User: The target is pyridoxamine 5-phosphate oxidase from Vibrio, possibly just one domain of it.

Target sequence: MSINLSNLSASEKNKIELDKQASFLVWKLREAKAGPDEIDQAAAKIADDEEQASFLESVAKYKRVMGVA

Starting nanobody, numbered sequentially: QVQLVESGGGLVQPGGSLRLSCAASGFTIEFRVMGWFRQDPGKEREFVAALGPIFGKTAYADSVKGRFTISRDNAKNTLYLQMNNPKPEDTAVYYCARARGALLTSTAEEYNYWGQGTQVTVSS

Predicted complex (target, then binder):
């Protein structure tokens, strides 16, 4: 048995965390506790271009899953 | 890699209409801030319109509000500028651009990828 030596890159770990943040923010959007500007502002804090795009892709995914326009 | 190719320019009569297209490759336009700029010879590029990621928030230069519409087709990965009721002062080379960040901006320096441009001429 191998203890997990699967070394997710820092970027892969960041994208996983950003996916969780995207899910939470879309939930807030559905509950009218946040607006689109808050999601844009969250994206703007992400320095890495690829991670930023991944976060926004996750937002789009959770919008579909949760039925948010 | 990242590539932006404008098309659809040409000669148009005042009061007519024209639609510009910007085919993007190497990235997904839905997740980026995209913009249109224009430039007359000897002048700096002038902001025309911008479109935000996902939600499609828009910004327009005052000179084109109510006449031009920015939009995109995510399935075709293509950005559009619908030019209605064009005026002679709209004559310019039009450029498609992608911003480096996620916030809408009219500042050309915040755009780091540019197409080669398409000429629009509005007859007087």
């Amino acid at each position: 048995m191998s203890i997990n030596l699967s070394n997710l890159s820092a970027s892969e770990k960041n994208k996983i965390e950003l996916d969780k943040q995207a899910s939470f923010l879309v939930w807030k959007l559905r509950e009218a506790k946040a607006g689109p500007d808050e999601i844009d502002q969250a994206a703007a804090k992400i320095a890495d271009d690829e991670e930023q795009a991944s976060f926004l892709e996750s937002v789009a995914k959770y919008k579909r899953v949760m039925g948010v326009a | 890699q990242v590539q932006l190719v404008e098309s659809g320019g040409g000669l148009v009569q005042p009061g007519g209409s024209l639609r510009l297209s910007c085919a993007a490759s190497g990235f997904t336009i839905e997740f980026r801030v995209m913009g249109w700029f224009r430039q007359d010879p000897g002048k700096e590029r002038e902001f025309v319109a911008a479109l935000g990621p996902i939600f499609g928030k828009t910004a327009y230069a005052d000179s084109v509000k109510g006449r031009f519409t920015i939009s995109r087709d995510n399935a075709k990965n293509t950005l559009y500028l619908q030019m209605n009721n064009p005026k002679p002062e709209d004559t310019a080379v039009y450029y498609c651009a992608r911003a480096r960040g996620a916030l809408l901006t009219s500042t050309a320096e915040e755009y780091n990828y540019w197409g080669q441009g398409t000429q629009v001429t509005v007859s007087s």

Expert: Every structure and binding outcome here is predicted by computation, not measured.

User: Round 1 is R32S/G101L. The binder's R32, in CDR1, forms a salt bridge with target D49, and G101, in CDR3, grazes target Q52. Real talk, is this bad news for binding?

Expert: Yes, predicted binding suffers, and no reliable pose emerges. Losing the charge pair is a plausible cause, though either substitution could contribute.

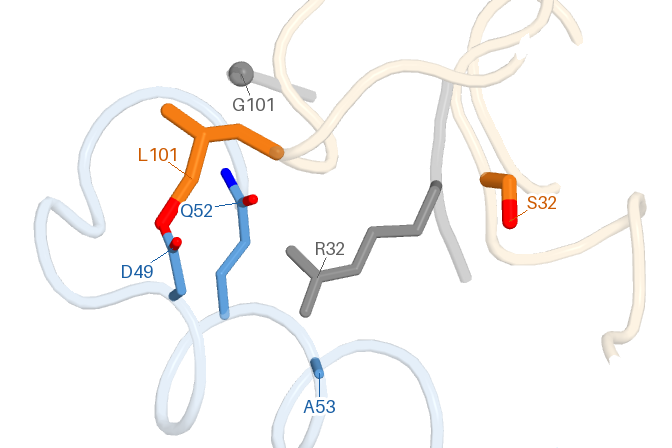
R32S/G101L near target D49, Q52 and A53, with old side chains gray, new ones orange and target residues blue. In every panel, a dashed line is a polar contact in that particular model; only those that persist from model to model count as bonds in the text.

User: R32Y/I54T replaces that arginine and CDR2's I54, which rests against target L56 and V59. I'm tempted to drop it from the panel. Would I miss a better binder?

Expert: No, drop it; modelled binding declines. The pose is uncertain, but tyrosine lacks the charge and threonine offers less nonpolar surface, so both may cost something.

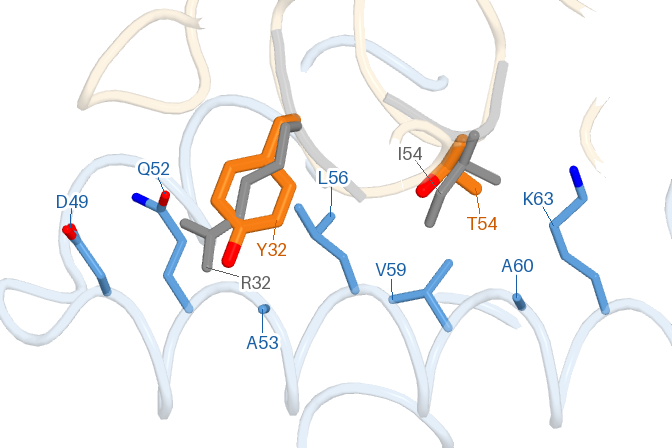
R32Y/I54T near target D49, L56 and V59.

User: Binder F31 lies against target A53, L56, E57 and A60, and F55 against target L29, P36, I39 and K63. Is F31Y/F55R tolerated without loss of affinity?

Expert: No, predicted affinity is lost, with no dependable pose. Arginine may be a poor match for a largely nonpolar patch edged by lysine.

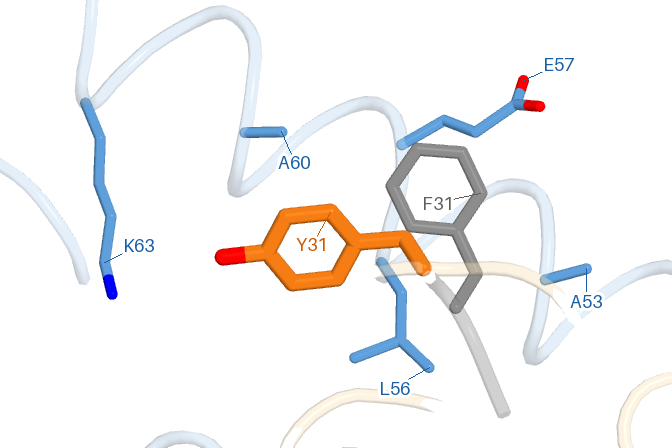
F31Y near target A53, L56, E57 and A60.

User: R32L/G101L again changes the residues by target D49 and Q52. Is that bad news?

Expert: Yes, computed binding weakens and the placement is unresolved. Leucine cannot form the salt bridge either, though G101L remains a possible culprit.

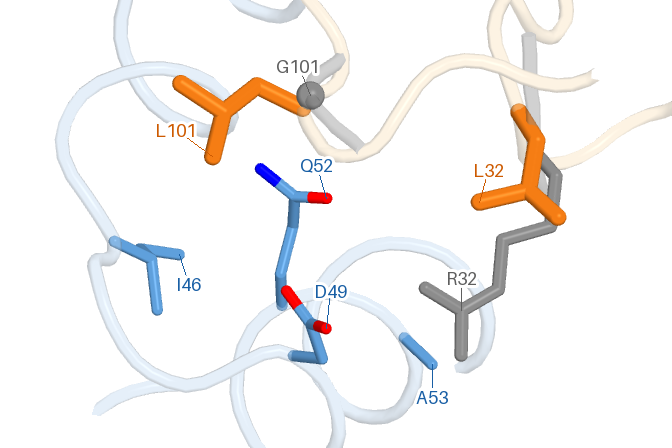
R32L/G101L near target D49 and Q52.

User: F55L alone replaces the ring against target L29, P36, I39 and K63. Would skipping it mean missing a better binder?

Expert: No, binding is predicted to decline. Without a trustworthy pose, I can only infer that this patch wants a broad ring as well as hydrophobicity.

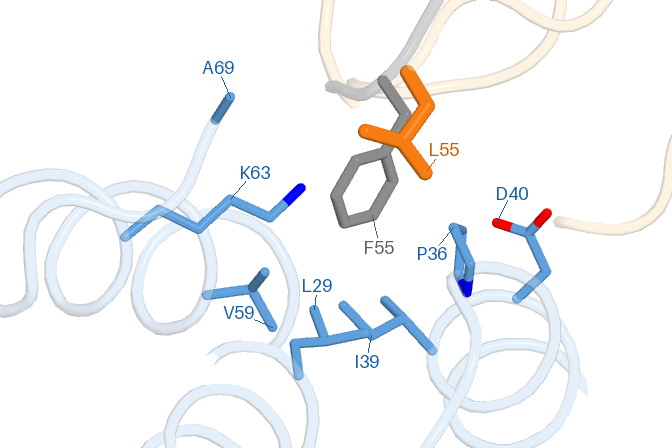
F55L near target L29, P36, I39 and K63.

User: F31W/F55V changes the rings by target L56 and I39, respectively. Is it tolerated?

Expert: No, modelled affinity drops, and the pose is unsettled. Tryptophan may crowd the target helix, or valine may leave its patch uncovered.

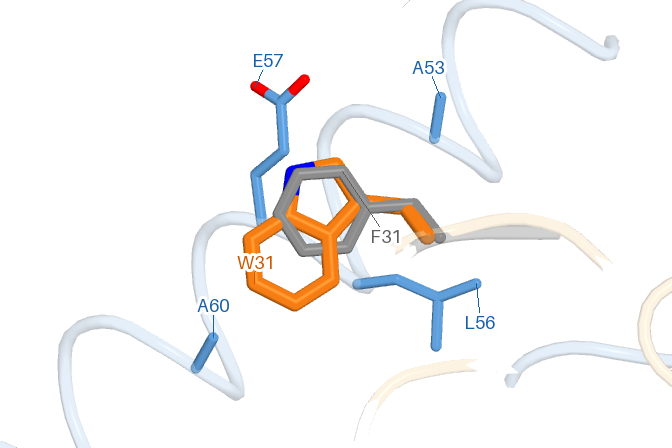
F31W near target A53, L56, E57 and A60.

User: F31V/A102S replaces the ring along target A53, L56, E57 and A60, plus a CDR3 alanine touching target A43 and Q52. Bad news?

Expert: No, good news: predicted binding rises sharply, making this the current lead. V31 keeps contact with L56 and E57, and S102 hydrogen-bonds to Q52. Binder I54 trades target V59 for A60 and K63, while target D40 gains a salt bridge with binder K57 and loses touch with L103. A snugger fit and the hydrogen bond may both help, but their shares are unknown.

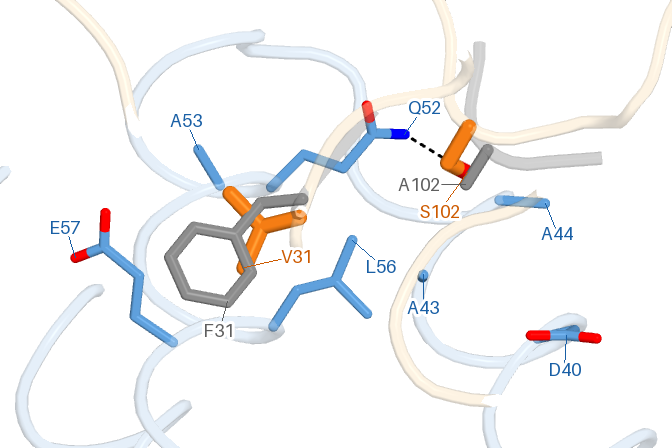
F31V/A102S near target Q52, L56 and E57.

User: G101M replaces the glycine that brushes target Q52. If I drop it, do I miss a better binder?

Expert: Yes, keep it; it is predicted to bind better and becomes the current lead. M101 settles against target D49, although binder L103 loses target A44. The flexible side chain probably covers surface that glycine leaves bare.

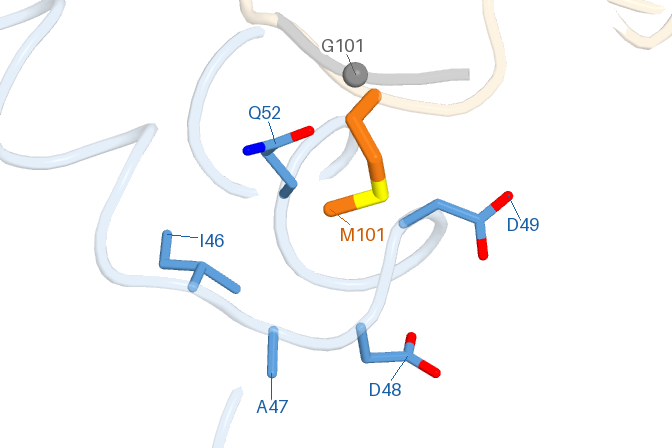
G101M near target D49 and Q52.

User: Binder V31 touches target L56 and E57, and F55 covers target L29, P36 and I39. Is V31N/F55Q tolerated?

Expert: No, predicted affinity falls steeply, with no credible pose. Polar amides likely make poor substitutes at these nonpolar contacts.

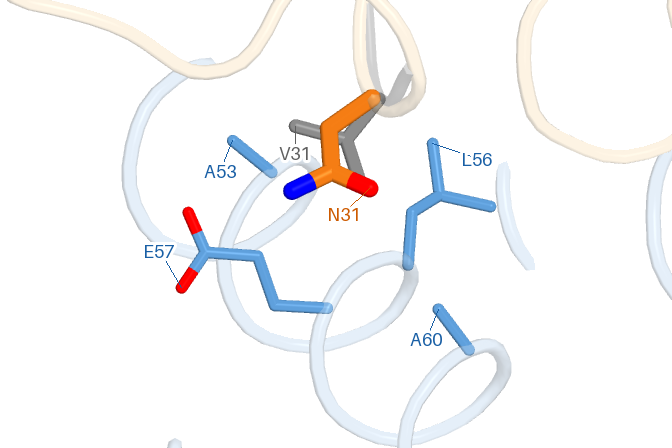
V31N, overlaid on the earlier design's pose, near target L56 and E57.

User: Binder T28 only skims target E57, and L103 now has no steady partner. Is T28N/L103S bad news?

Expert: No, computed binding improves, and this becomes the current lead. N28 nestles against E57 and hydrogen-bonds to it, while S103 just brushes target A44. The new bond is a plausible reason, though shedding an idle leucine may also help.

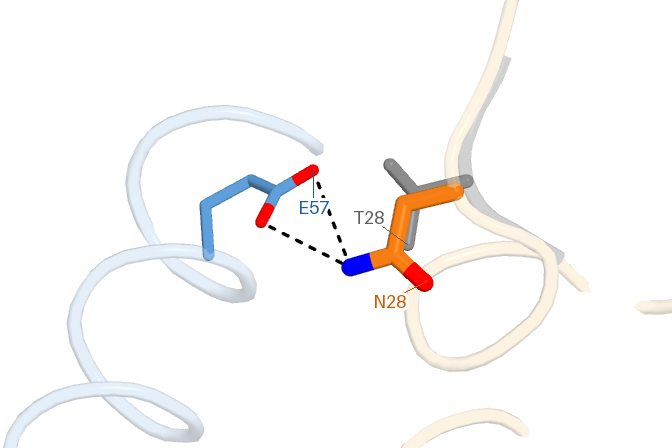
T28N beside target E57.

User: S102N replaces a serine that sits against target Q52 and hydrogen-bonds to it through both backbone and side chain. Would dropping this one cost me a better binder?

Expert: No, modelled binding is far weaker. N102 keeps the packing and backbone bond but loses the side-chain bond, suggesting that serine's short hydroxyl has the geometry Q52 needs.

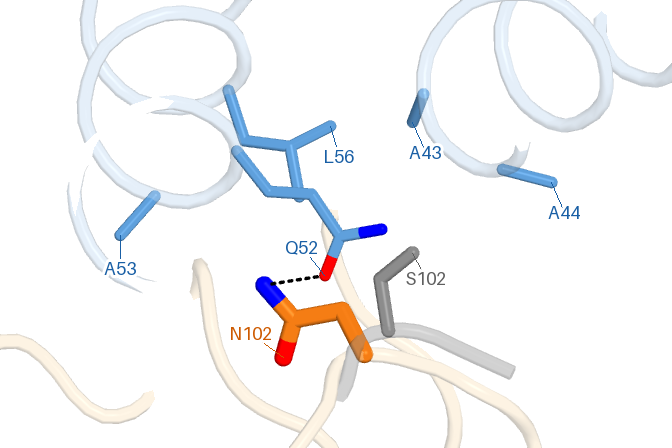
S102N near target A43, Q52 and L56.

User: Binder I54 touches target L56, V59, A60 and K63, and M101 touches target D49. Is I54V/M101F tolerated?

Expert: Yes, with predicted affinity about unchanged, so the current lead stays. V54 retains only L56, but F101 reaches D49 and Q52. Binder F55 also picks up K63, and binder R100 forms a salt bridge with D49. The gains and losses may cancel.

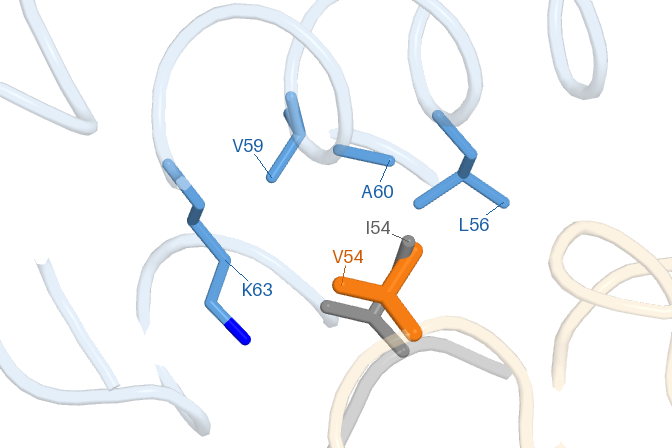
I54V near target L56, V59, A60 and K63.

User: V31N/K57R changes the valine against target L56 and E57, and a CDR2 lysine now without a steady contact. Bad news?

Expert: Yes, predicted binding suffers badly and the pose is unreliable. V31N appears in another large loss, which suggests L56 prefers a nonpolar neighbor, but it is never tested alone.

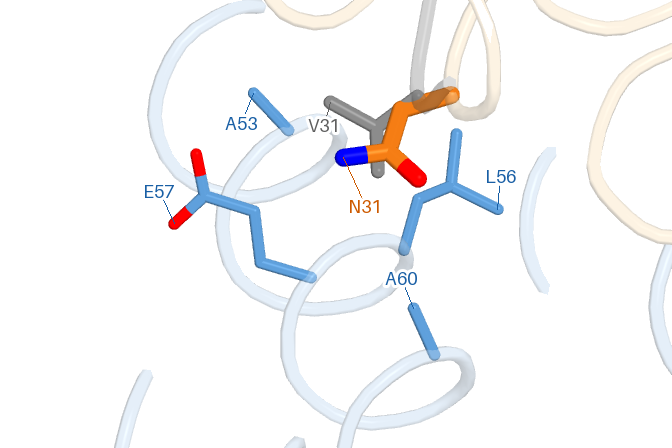
V31N near target A53, L56, E57 and A60.

User: S102L replaces the serine bonded to target Q52. Would I miss a better binder by leaving it out?

Expert: No, computed binding drops sharply. L102 touches target Q52 and L56 but makes no hydrogen bond to Q52. Binder R32 also loses a salt bridge to target E50, and M101 loses D49, so the bulk probably displaces the loop.

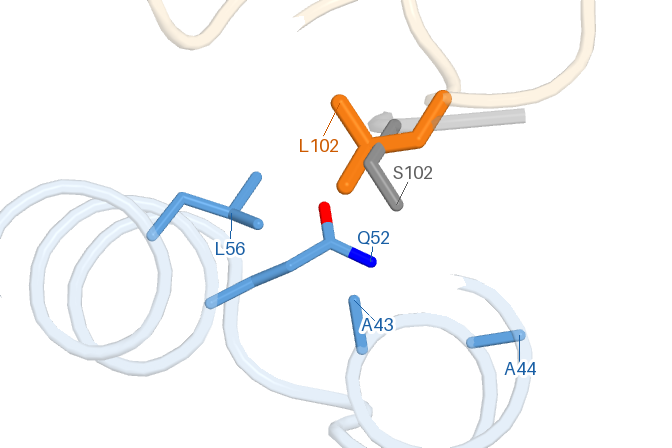
S102L near target Q52 and L56.

User: E30R/S102P changes that same serine and a CDR1 glutamate that grazes target A60 and R64. Is it tolerated?

Expert: No, much of the predicted affinity is lost, and no firm pose appears. Proline has neither a hydroxyl nor a backbone NH to offer Q52, and R30 might repel R64.

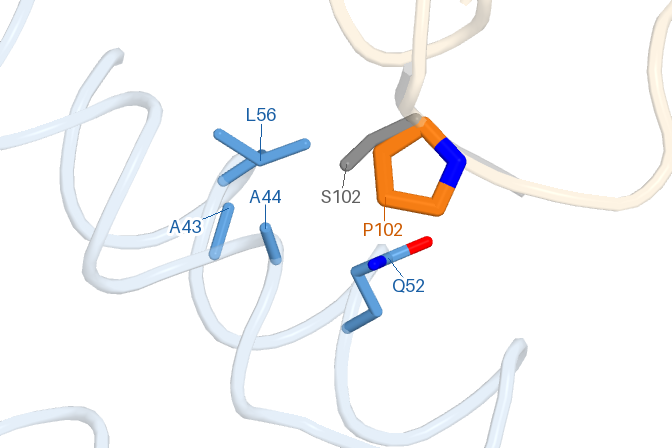
S102P, overlaid on the earlier design's pose, near target A43 and Q52.

User: Binder N28 hydrogen-bonds to target E57, and F55 covers target L29, P36 and I39. Is N28D/F55V bad news?

Expert: Yes, modelled binding weakens. D28 has no lasting contact, plausibly because E57 repels it. V55 only skims P36 and I39, and binder I54 reaching I39 apparently does not compensate.

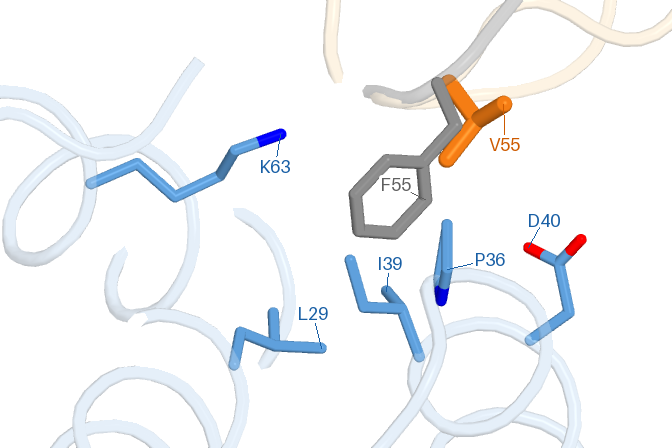
F55V near target L29, P36 and I39.

User: N28Y/R32L replaces the asparagine bonded to target E57 and the arginine now bridging target D49 and E50. If I drop it, am I missing a better binder?

Expert: No, predicted binding is far poorer, with no convincing pose. Giving up both polar anchors likely leaves this acidic stretch without suitable partners.

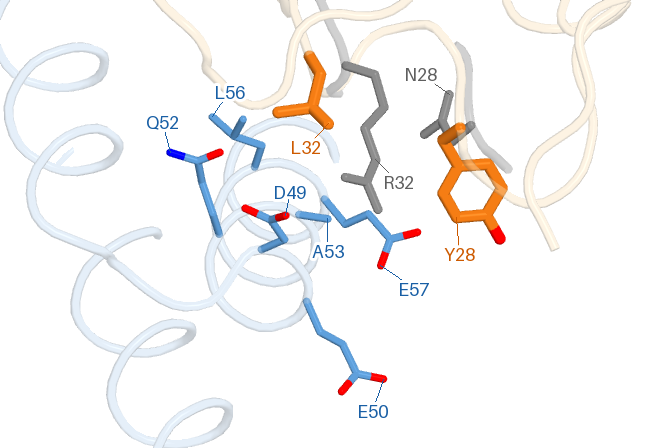
N28Y/R32L near target D49, E50 and E57.

User: R32Y/M101G changes the arginine paired with target D49 and E50, and the methionine against D49. Is it tolerated?

Expert: No, computed affinity falls. Y32 leans on target A53 without the salt bridges, and G101 merely brushes Q52. Both changes probably matter, since methionine alone outperforms glycine in round 8.

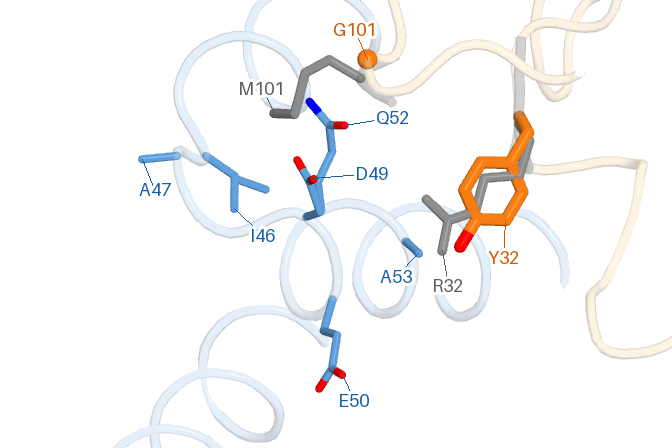
R32Y/M101G near target D49, E50, Q52 and A53.

User: Binder F55 covers target L29, P36 and I39, while S103 grazes target A44. Is F55Y/S103E bad news?

Expert: No, it's neutral news: predicted binding is about the same, and the current lead stays. Y55 keeps P36 and I39, swaps L29 for target A69, and hydrogen-bonds to target K63 and the backbone of A69. Binder I54 gains I39, and E103 has no steady partner. Keeping a ring likely preserves the fit, though the contacts don't explain why the added bonds bring no gain.

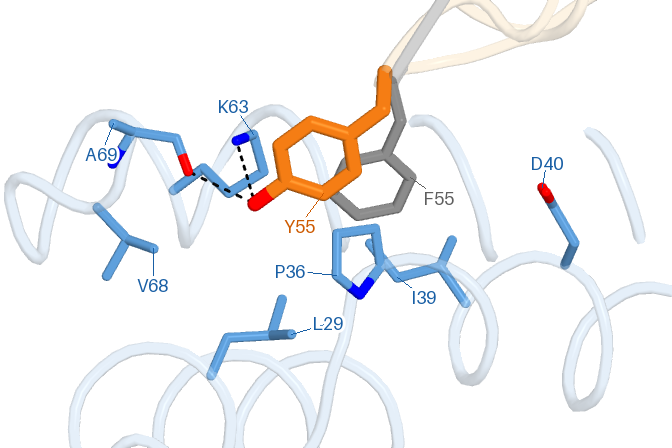
F55Y near target P36, I39, K63 and A69.

User: Which design comes out best overall?

Expert: The round 10 design, carrying T28N/F31V/G101M/A102S/L103S. It is predicted to bind far better than the start, with a confidently modelled interface.

Its sequence: QVQLVESGGGLVQPGGSLRLSCAASGFNIEVRVMGWFRQDPGKEREFVAALGPIFGKTAYADSVKGRFTISRDNAKNTLYLQMNNPKPEDTAVYYCARARMSSLTSTAEEYNYWGQGTQVTVSS

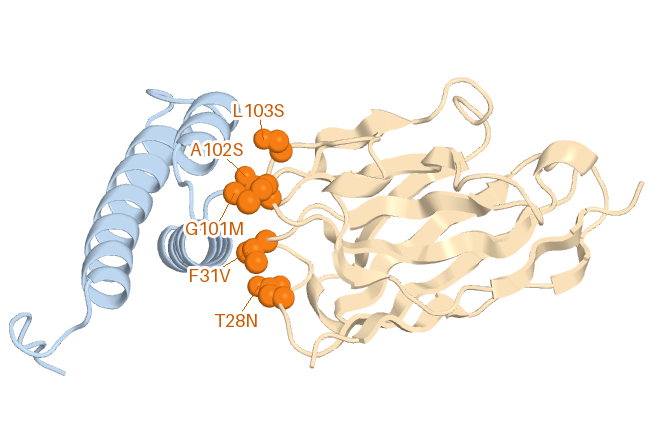
The whole final complex, with the target pale blue, the binder pale orange and side chains that differ from the start as orange spheres.

User: So what does this target want from a binder?

Expert: The predictions favor a nonpolar center flanked by polar anchors, mostly against the target's helices. Binder V31, P53 and I54 gather around target L56, and an aromatic ring at binder position 55 covers target P36 and I39. Binder R32 supplies positive charge to target D49 and E50, N28 hydrogen-bonds to target E57, and the small S102 hydrogen-bonds to target Q52. Position 101 favors methionine over glycine against D49, and phenylalanine may also serve there. Position 103 contributes little contact.

The predictions most clearly disfavor enlarging S102 or replacing F55 with leucine. Removing R32's charge, putting asparagine at 31 and placing an acid at 28 also look costly, though those substitutions only appear alongside others.